The target is a periplasmic heavy metal sensor from a Xanthomonadales bacterium.

Target sequence: MKWLYLSMLLPVIAVAGPEQSPYSGQQSRPIKALSASQVKAYLEGQGMGYAKPAELNHYPGPRHVLELAGQLKLSASQLRQTRETERRMKESASALGAQLVELERSLDEAFASGQIDDDSLAGKIMQIAELDGQIRLAHLAAHLEMRRLLSSEQIVLYDQLRGYGSRHSREDHPSHEGAGHSH

Starting minibinder: SSDEERKRREELRIYLEILEELLPRVEEKMREVAAARAAGDNSEAIREARRHNQQSYDVWMREKRWTEAELAR

Structure prediction before any mutation:
Amino acid sequence: MKWLYLSMLLPVIAVAGPEQSPYSGQQSRPIKALSASQVKAYLEGQGMGYAKPAELNHYPGPRHVLELAGQLKLSASQLRQTRETERRMKESASALGAQLVELERSLDEAFASGQIDDDSLAGKIMQIAELDGQIRLAHLAAHLEMRRLLSSEQIVLYDQLRGYGSRHSREDHPSHEGAGHSH
Amino acid sequence: SSDEERKRREELRIYLEILEELLPRVEEKMREVAAARAAGDNSEAIREARRHNQQSYDVWMREKRWTEAELAR
């Protein structure tokens, strides 16, 4: 009569459900390898991280140079040339990106229909790889053009405004207990 | 299944919306290039732009027609 209630003190432990594939929910895509946002990014000629080696190594990108044009004090000639560089980059990347999207759809259809073998697979993958390389080149070449167009002072300011190395450009705080340094 | 078909149709509609948003943008660029050519600009930059814009347009129209056909099934 007196041993009634320790059971009300037991925590309720939620049981986690079974782990699903990271592909779960993607099986209904028209092009299963590409999300809708990836398709739009390719068709618009967006950077998609292709130019990260240039951007993070002091080769500014034309889009962000345009966004920062006032702060960078671009001359009229620099502004005009940056707009043209950005336009050419986006048109080339968009045209190549469209071809990549169509080829990814072709690959998806080949698997869906079972009309795929080792030779046709290898051929499609090599074409996809070539298009990907050309898209990367379109973005990186534009960063090379920007490096030639901008002064070294403008490139330093660009990196500061973008947040790339502001840690070394600023005096560190003196060491104290509240600082986020080492302790 | 009917859930898979419903989700596929939703994704196809999203794809169509993307194409319909973007097609007028490339058409405008094609008109700009045509105007430059009519004004006598035969530079390599203009020829390259014309080629790239035409390639984009042709693919987007094929993808739009394919998407519409899939939705009509």

Every structure and outcome described here is a computed prediction, and none was measured in an assay.

The first mutant combined K7Q, N53H and Q55I. The original residues only grazed the target: Lys7 at Ser28, Asn53 at Glu91, and Gln55 at Ala95 and Gln99. Against the target, these substitutions made for a far worse predicted binder than the starting design. The mutant could not be placed reliably on the target, so no contacts explained the loss.

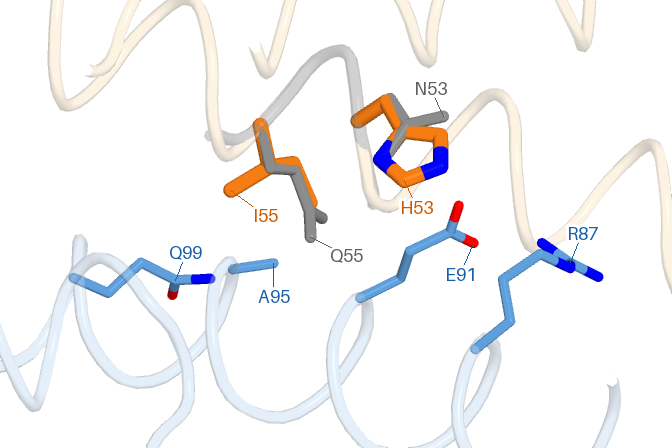
Q55I and N53H laid onto the earlier pose near target Arg87, Glu91, Ala95 and Gln99, with old side chains gray, new ones orange and target residues blue. Only one of the repeated predictions is pictured each time, with dashes for its possible hydrogen bonds; the discussion ignores those that don't recur across predictions.

The second mutant paired I14E, where the first helix brushed target Ala36, with Q55I, where the second brushed Ala95 and Gln99. The binder bearing them was predicted to outperform the starting design and became the best design so far. Glu14 packed against Ala36 and Ile55 against Ala95 and Gln99, while binder Lys7 settled onto target Ser28. Turning marginal contacts into close packing probably helped. Since Q55I was tolerated here, suspicion for the earlier loss shifted toward K7Q or N53H.

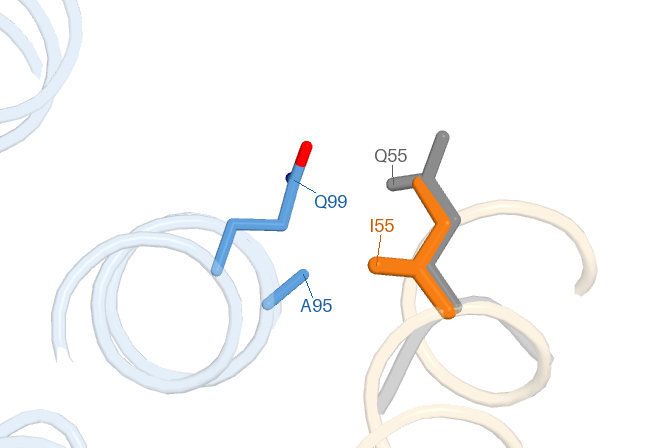
Q55I beside target Ala95 and Gln99.

Next came N53Y and I55A. Asn53 lay at the edge of target Glu91, and Ile55 rested on Ala95 and Gln99. This variant's predicted binding fell far below that of the best design so far. Tyr53 packed against Glu91 and hydrogen-bonded to it, but Ala55 kept no lasting contact. Alanine was probably too short to cover the patch, although the bulky tyrosine may also have carried a cost.

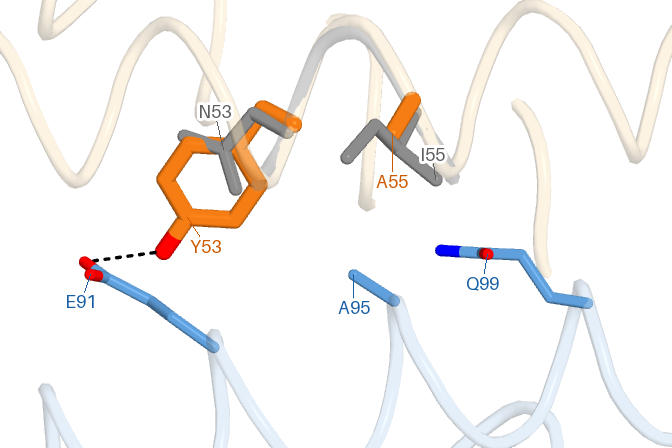
I55A and N53Y with target Glu91, Ala95 and Gln99.

R8L, L22Y and R62T followed. Arg8 touched target Ser28 near the like-charged Lys32, Leu22 lay against Leu43 and Glu44, and Arg62 formed a salt bridge with Glu102. Together they made for a much worse binder in the model. Leu8 hardly reached Ser28, Tyr22 traded Leu43 for Lys40 and a hydrogen bond to Glu44, and Thr62 touched Glu102 without pairing charges. Binder Ser56 also lost its hydrogen bond to the backbone of target Ala95. The new polar contact apparently could not repay these losses.

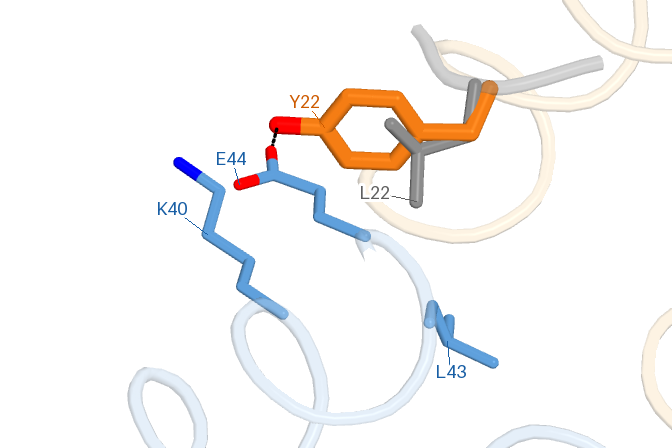
L22Y near target Lys40, Leu43 and Glu44.

Another mutant joined R8F, at the arginine beside target Ser28 and Lys32, with K29E, at a lysine just reaching target Glu91. It was predicted to underperform the best design so far by a wide margin. Phe8 packed on Pro30, while Glu29 formed a salt bridge with Lys90 but sat near the like-charged Glu91. Binder Lys7 and Glu11 lost their packing on Ser28, and Tyr15 on Pro30, suggesting a disturbed fit along the target's loop.

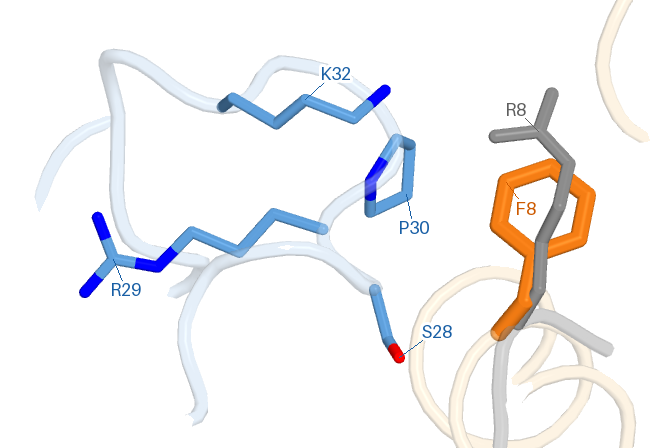
R8F beside target Ser28, Arg29, Pro30 and Lys32.

E11Q, L22V and R62K were tried together. Glu11 lay along target Ser28, Arg29 and Pro30, Leu22 met Leu43 and Glu44, and Arg62 paired with Glu102. The variant's computed binding was far weaker than that of the best design so far. Gln11 kept the loop contacts and Lys62 kept the salt bridge, but Val22 lost Leu43 and scarcely reached Glu44. The shorter side chain at 22 was a plausible cause, though it was not tested alone.

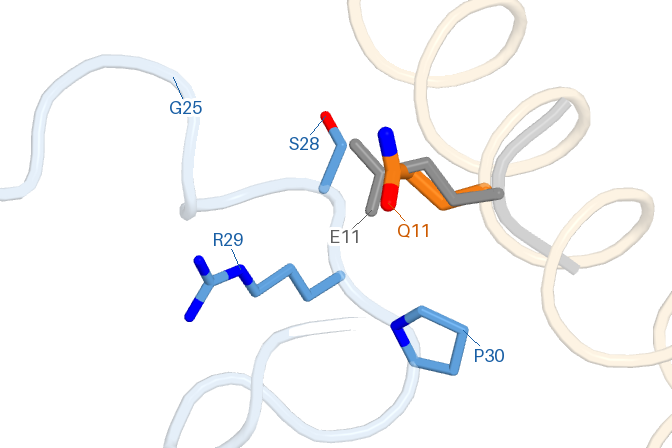
E11Q alongside target Ser28, Arg29 and Pro30.

V59L and E63Y altered the second helix. Val59 packed on target Ala98 and Glu102, while Glu63 lay against the like-charged Glu102 and formed a salt bridge with Arg105. The pair made for a worse predicted binder. Leu59 added Gln99, and Tyr63 reached Leu43 and Val101 and hydrogen-bonded to the target's backbone. However, the Arg105 bridge vanished, as did packing on Ser28. The larger side chains may have shifted the binder at the expense of more useful contacts.

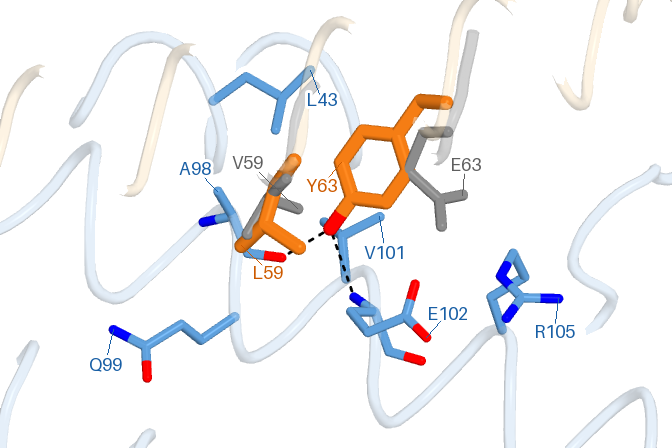
E63Y and V59L among target Leu43, Ala98, Val101, Glu102 and Arg105.

L22M replaced the leucine on target Leu43 and Glu44, and A49E an alanine at the fringe of Arg87 and Glu91. The binder bearing both was predicted to trail the best design so far badly. No trustworthy complex emerged, so repulsion between the new Glu49 and target Glu91 remained only a guess.

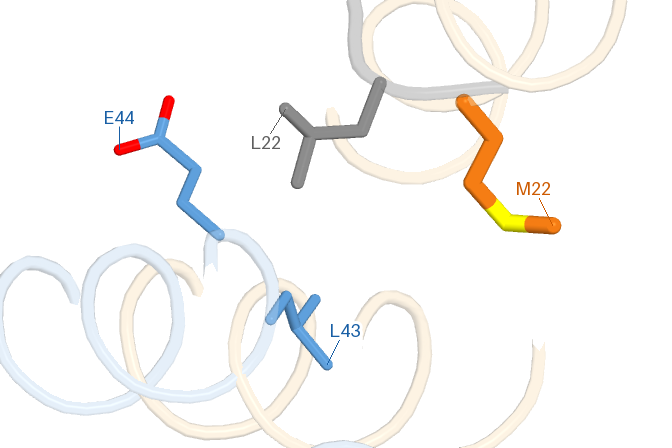
L22M laid onto the earlier pose near target Leu43 and Glu44.

I18M and I55V kept both positions hydrophobic. Ile18 had packed on target Ala36 and Lys40, and Ile55 on Ala95 and Gln99. This variant's predicted binding roughly paralleled that of the best design so far, which was retained. Met18 exchanged Ala36 for Val39 while keeping Lys40, and Val55 held the same partners as isoleucine. Both sites seemed to tolerate a similar nonpolar side chain.

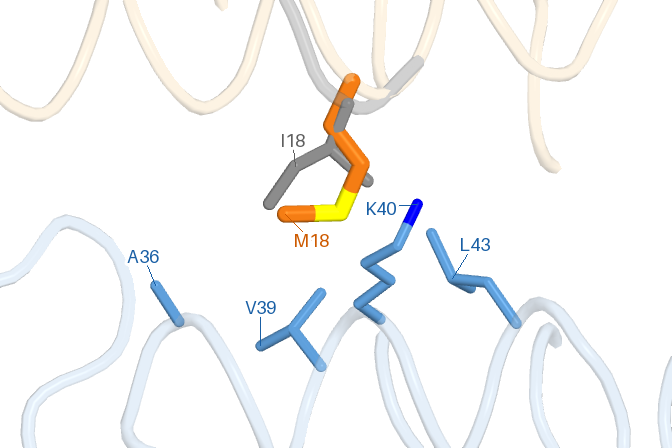
I18M near target Ala36, Val39, Lys40 and Leu43.

I18N and L19H put polar residues where Ile18 met target Ala36 and Lys40 and Leu19 skimmed Leu43. They made for a far worse binder in the prediction. With no dependable placement to inspect, the reason was uncertain, but this face of the helix probably needed to stay hydrophobic.

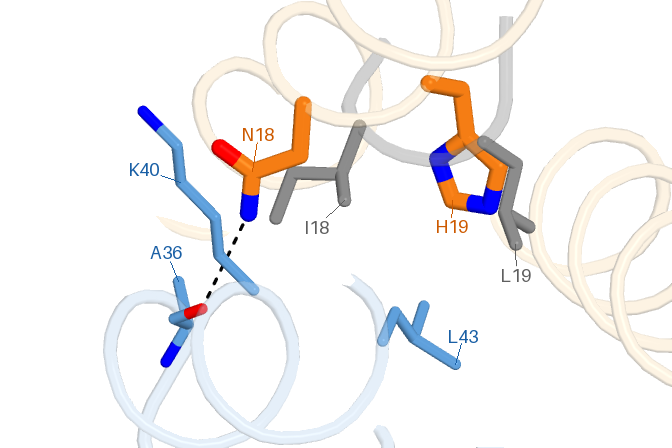
I18N and L19H near target Ala36, Lys40 and Leu43.

E11D and H52N each shortened a side chain. Glu11 had spanned target Ser28, Arg29 and Pro30, and His52 had touched Glu91, Ser92 and Ala95. The binder bearing them was predicted to outperform the best design so far and replaced it. Asp11 packed on Ser28 and hydrogen-bonded to it, Asn52 kept Glu91 and Ala95, and binder Arg8 no longer sat close to target Lys32. A well-placed hydrogen bond and less repulsion may have outweighed the lost packing, though neither substitution could be credited alone.

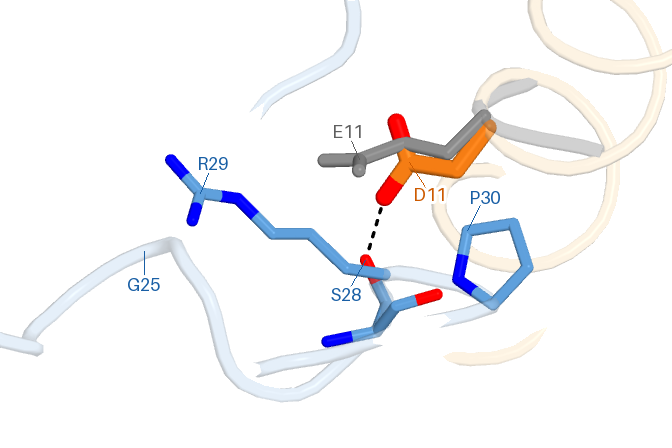
E11D beside target Ser28, Arg29 and Pro30.

L19Q and L22Q then replaced the two leucines facing target Leu43, of which Leu22 also touched Glu44. The variant's modelled binding fell short of the best design so far. Gln19 made no persistent contact, while Gln22 kept both partners and added a hydrogen bond to Glu44. Amides were probably poorer neighbors for the nonpolar Leu43, and binder Arg8 had also returned toward target Lys32.

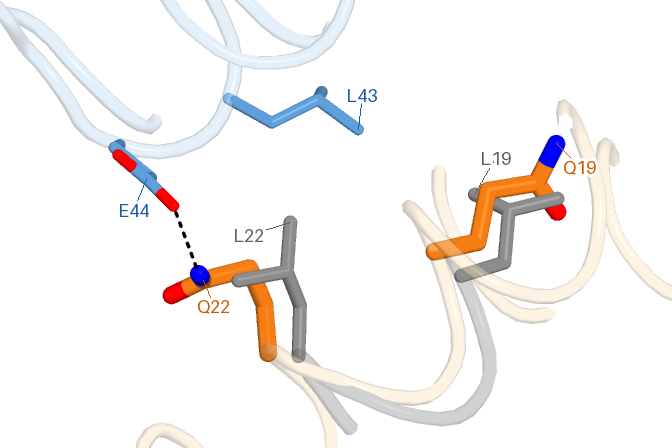
L22Q and L19Q with target Leu43 and Glu44.

The next mutant carried D11I, L19Y and I55V. Asp11 had hydrogen-bonded to target Ser28, Leu19 had grazed Leu43, and Ile55 had covered Ala95 and Gln99. The combination made for a worse computed binder. Ile11 packed on Arg29 and Pro30 but could not hydrogen-bond to Ser28, Tyr19 packed on Leu43, and Val55 kept its partners. Valine had been tolerated earlier, so the lost hydrogen bond or the bulk at 19 seemed likelier causes.

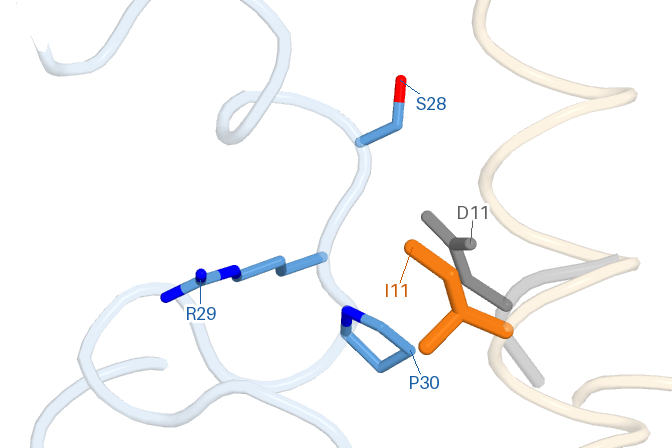
D11I near target Ser28, Arg29 and Pro30.

E44L, A49R and W60F all lay in the second helix. The binder's Glu44 had no regular partner, Ala49 was just within reach of target Arg87 and Glu91, and Trp60 packed on Leu43. The binder bearing them was predicted to outperform the best design so far and was carried forward. Arg49 packed on Arg87 and Glu91 and formed a salt bridge with the latter, despite sharing Arg87's charge. Phe60 touched Ala98 as well as Leu43, and Leu44 stayed off the interface. The new charge pair and a snugger ring may both have contributed.

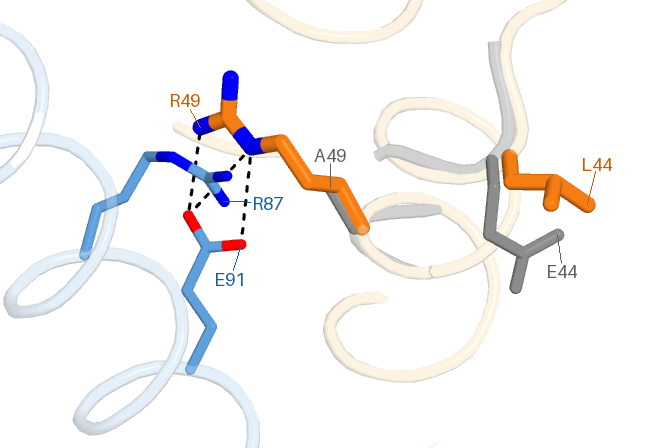
A49R and E44L, with target Arg87 and Glu91.

L19Y was then combined with F60Q. Leu19 lightly touched target Leu43, and Phe60 lay against Leu43 and Ala98. This variant's predicted binding was far below that of the best design so far. It gave no credible bound structure. Because L19Y had appeared in a milder loss, removing the ring from this nonpolar patch was the stronger suspect.

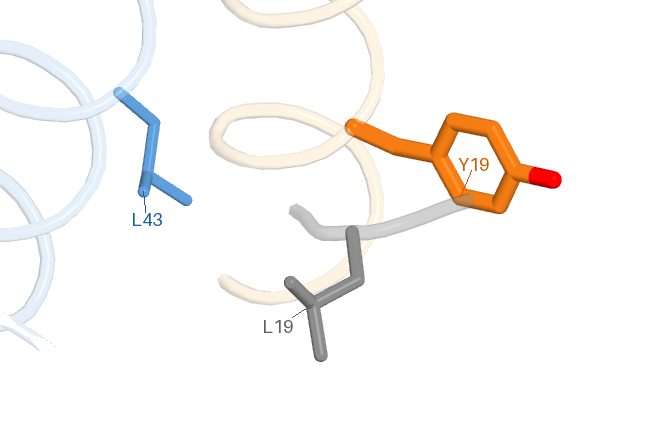
L19Y laid onto the earlier pose beside target Leu43.

I55Q and W66F changed the isoleucine on target Ala95 and Gln99 and a tryptophan that packed on Pro30 and Arg105 and hydrogen-bonded to Glu109. They made for a worse predicted binder. Gln55 hydrogen-bonded to Gln99 but left Ala95, and binder Ser56 lost its bond to that residue's backbone. Phe66, smaller and lacking tryptophan's ring NH, kept only Arg105. Both sites probably contributed to the decline.

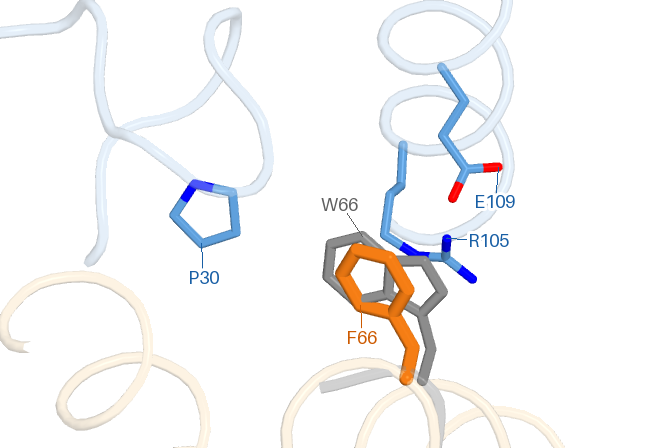
W66F near target Pro30, Arg105 and Glu109.

The best design overall carried E11D, I14E, E44L, A49R, H52N, Q55I and W60F, and was predicted, with a confidently modelled interface, to bind far better than the starting design.

Final sequence: SSDEERKRREDLREYLEILEELLPRVEEKMREVAAARAAGDNSLAIRERRRNNQISYDVFMREKRWTEAELAR

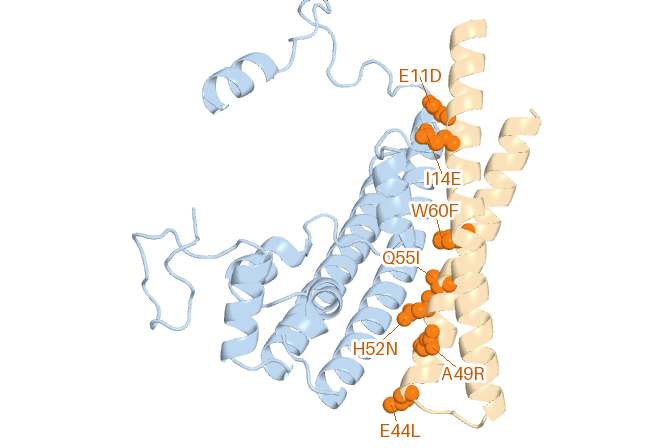
The final complex, with the target pale blue, the binder pale orange and side chains that differ from the start as orange spheres.

For this target, the predictions favored a hydrophobic center. Binder Tyr15, Ile18, Leu22 and Phe60 covered the surface around target Val39 and Leu43, while isoleucine or valine at 55 and Val59 lay along Ala95, Ala98 and Gln99. Around that center they favored matched polar groups: Asp11 for target Ser28, Arg49 for Glu91, Arg62 for Glu102, Glu63 for Arg105 and Trp66 for Glu109. Binder Glu21 and Arg25, never varied, paired with target Lys40 and Glu44.

The predictions disfavored polar residues at binder positions 18, 19, 22 and 60, alanine at 55 and large rings at 53, and every mutant that replaced Arg8 or Leu22 lost ground. Substitutions always came in groups, so these preferences are inferences. Added contacts often failed to help when established packing or a salt bridge was given up for them.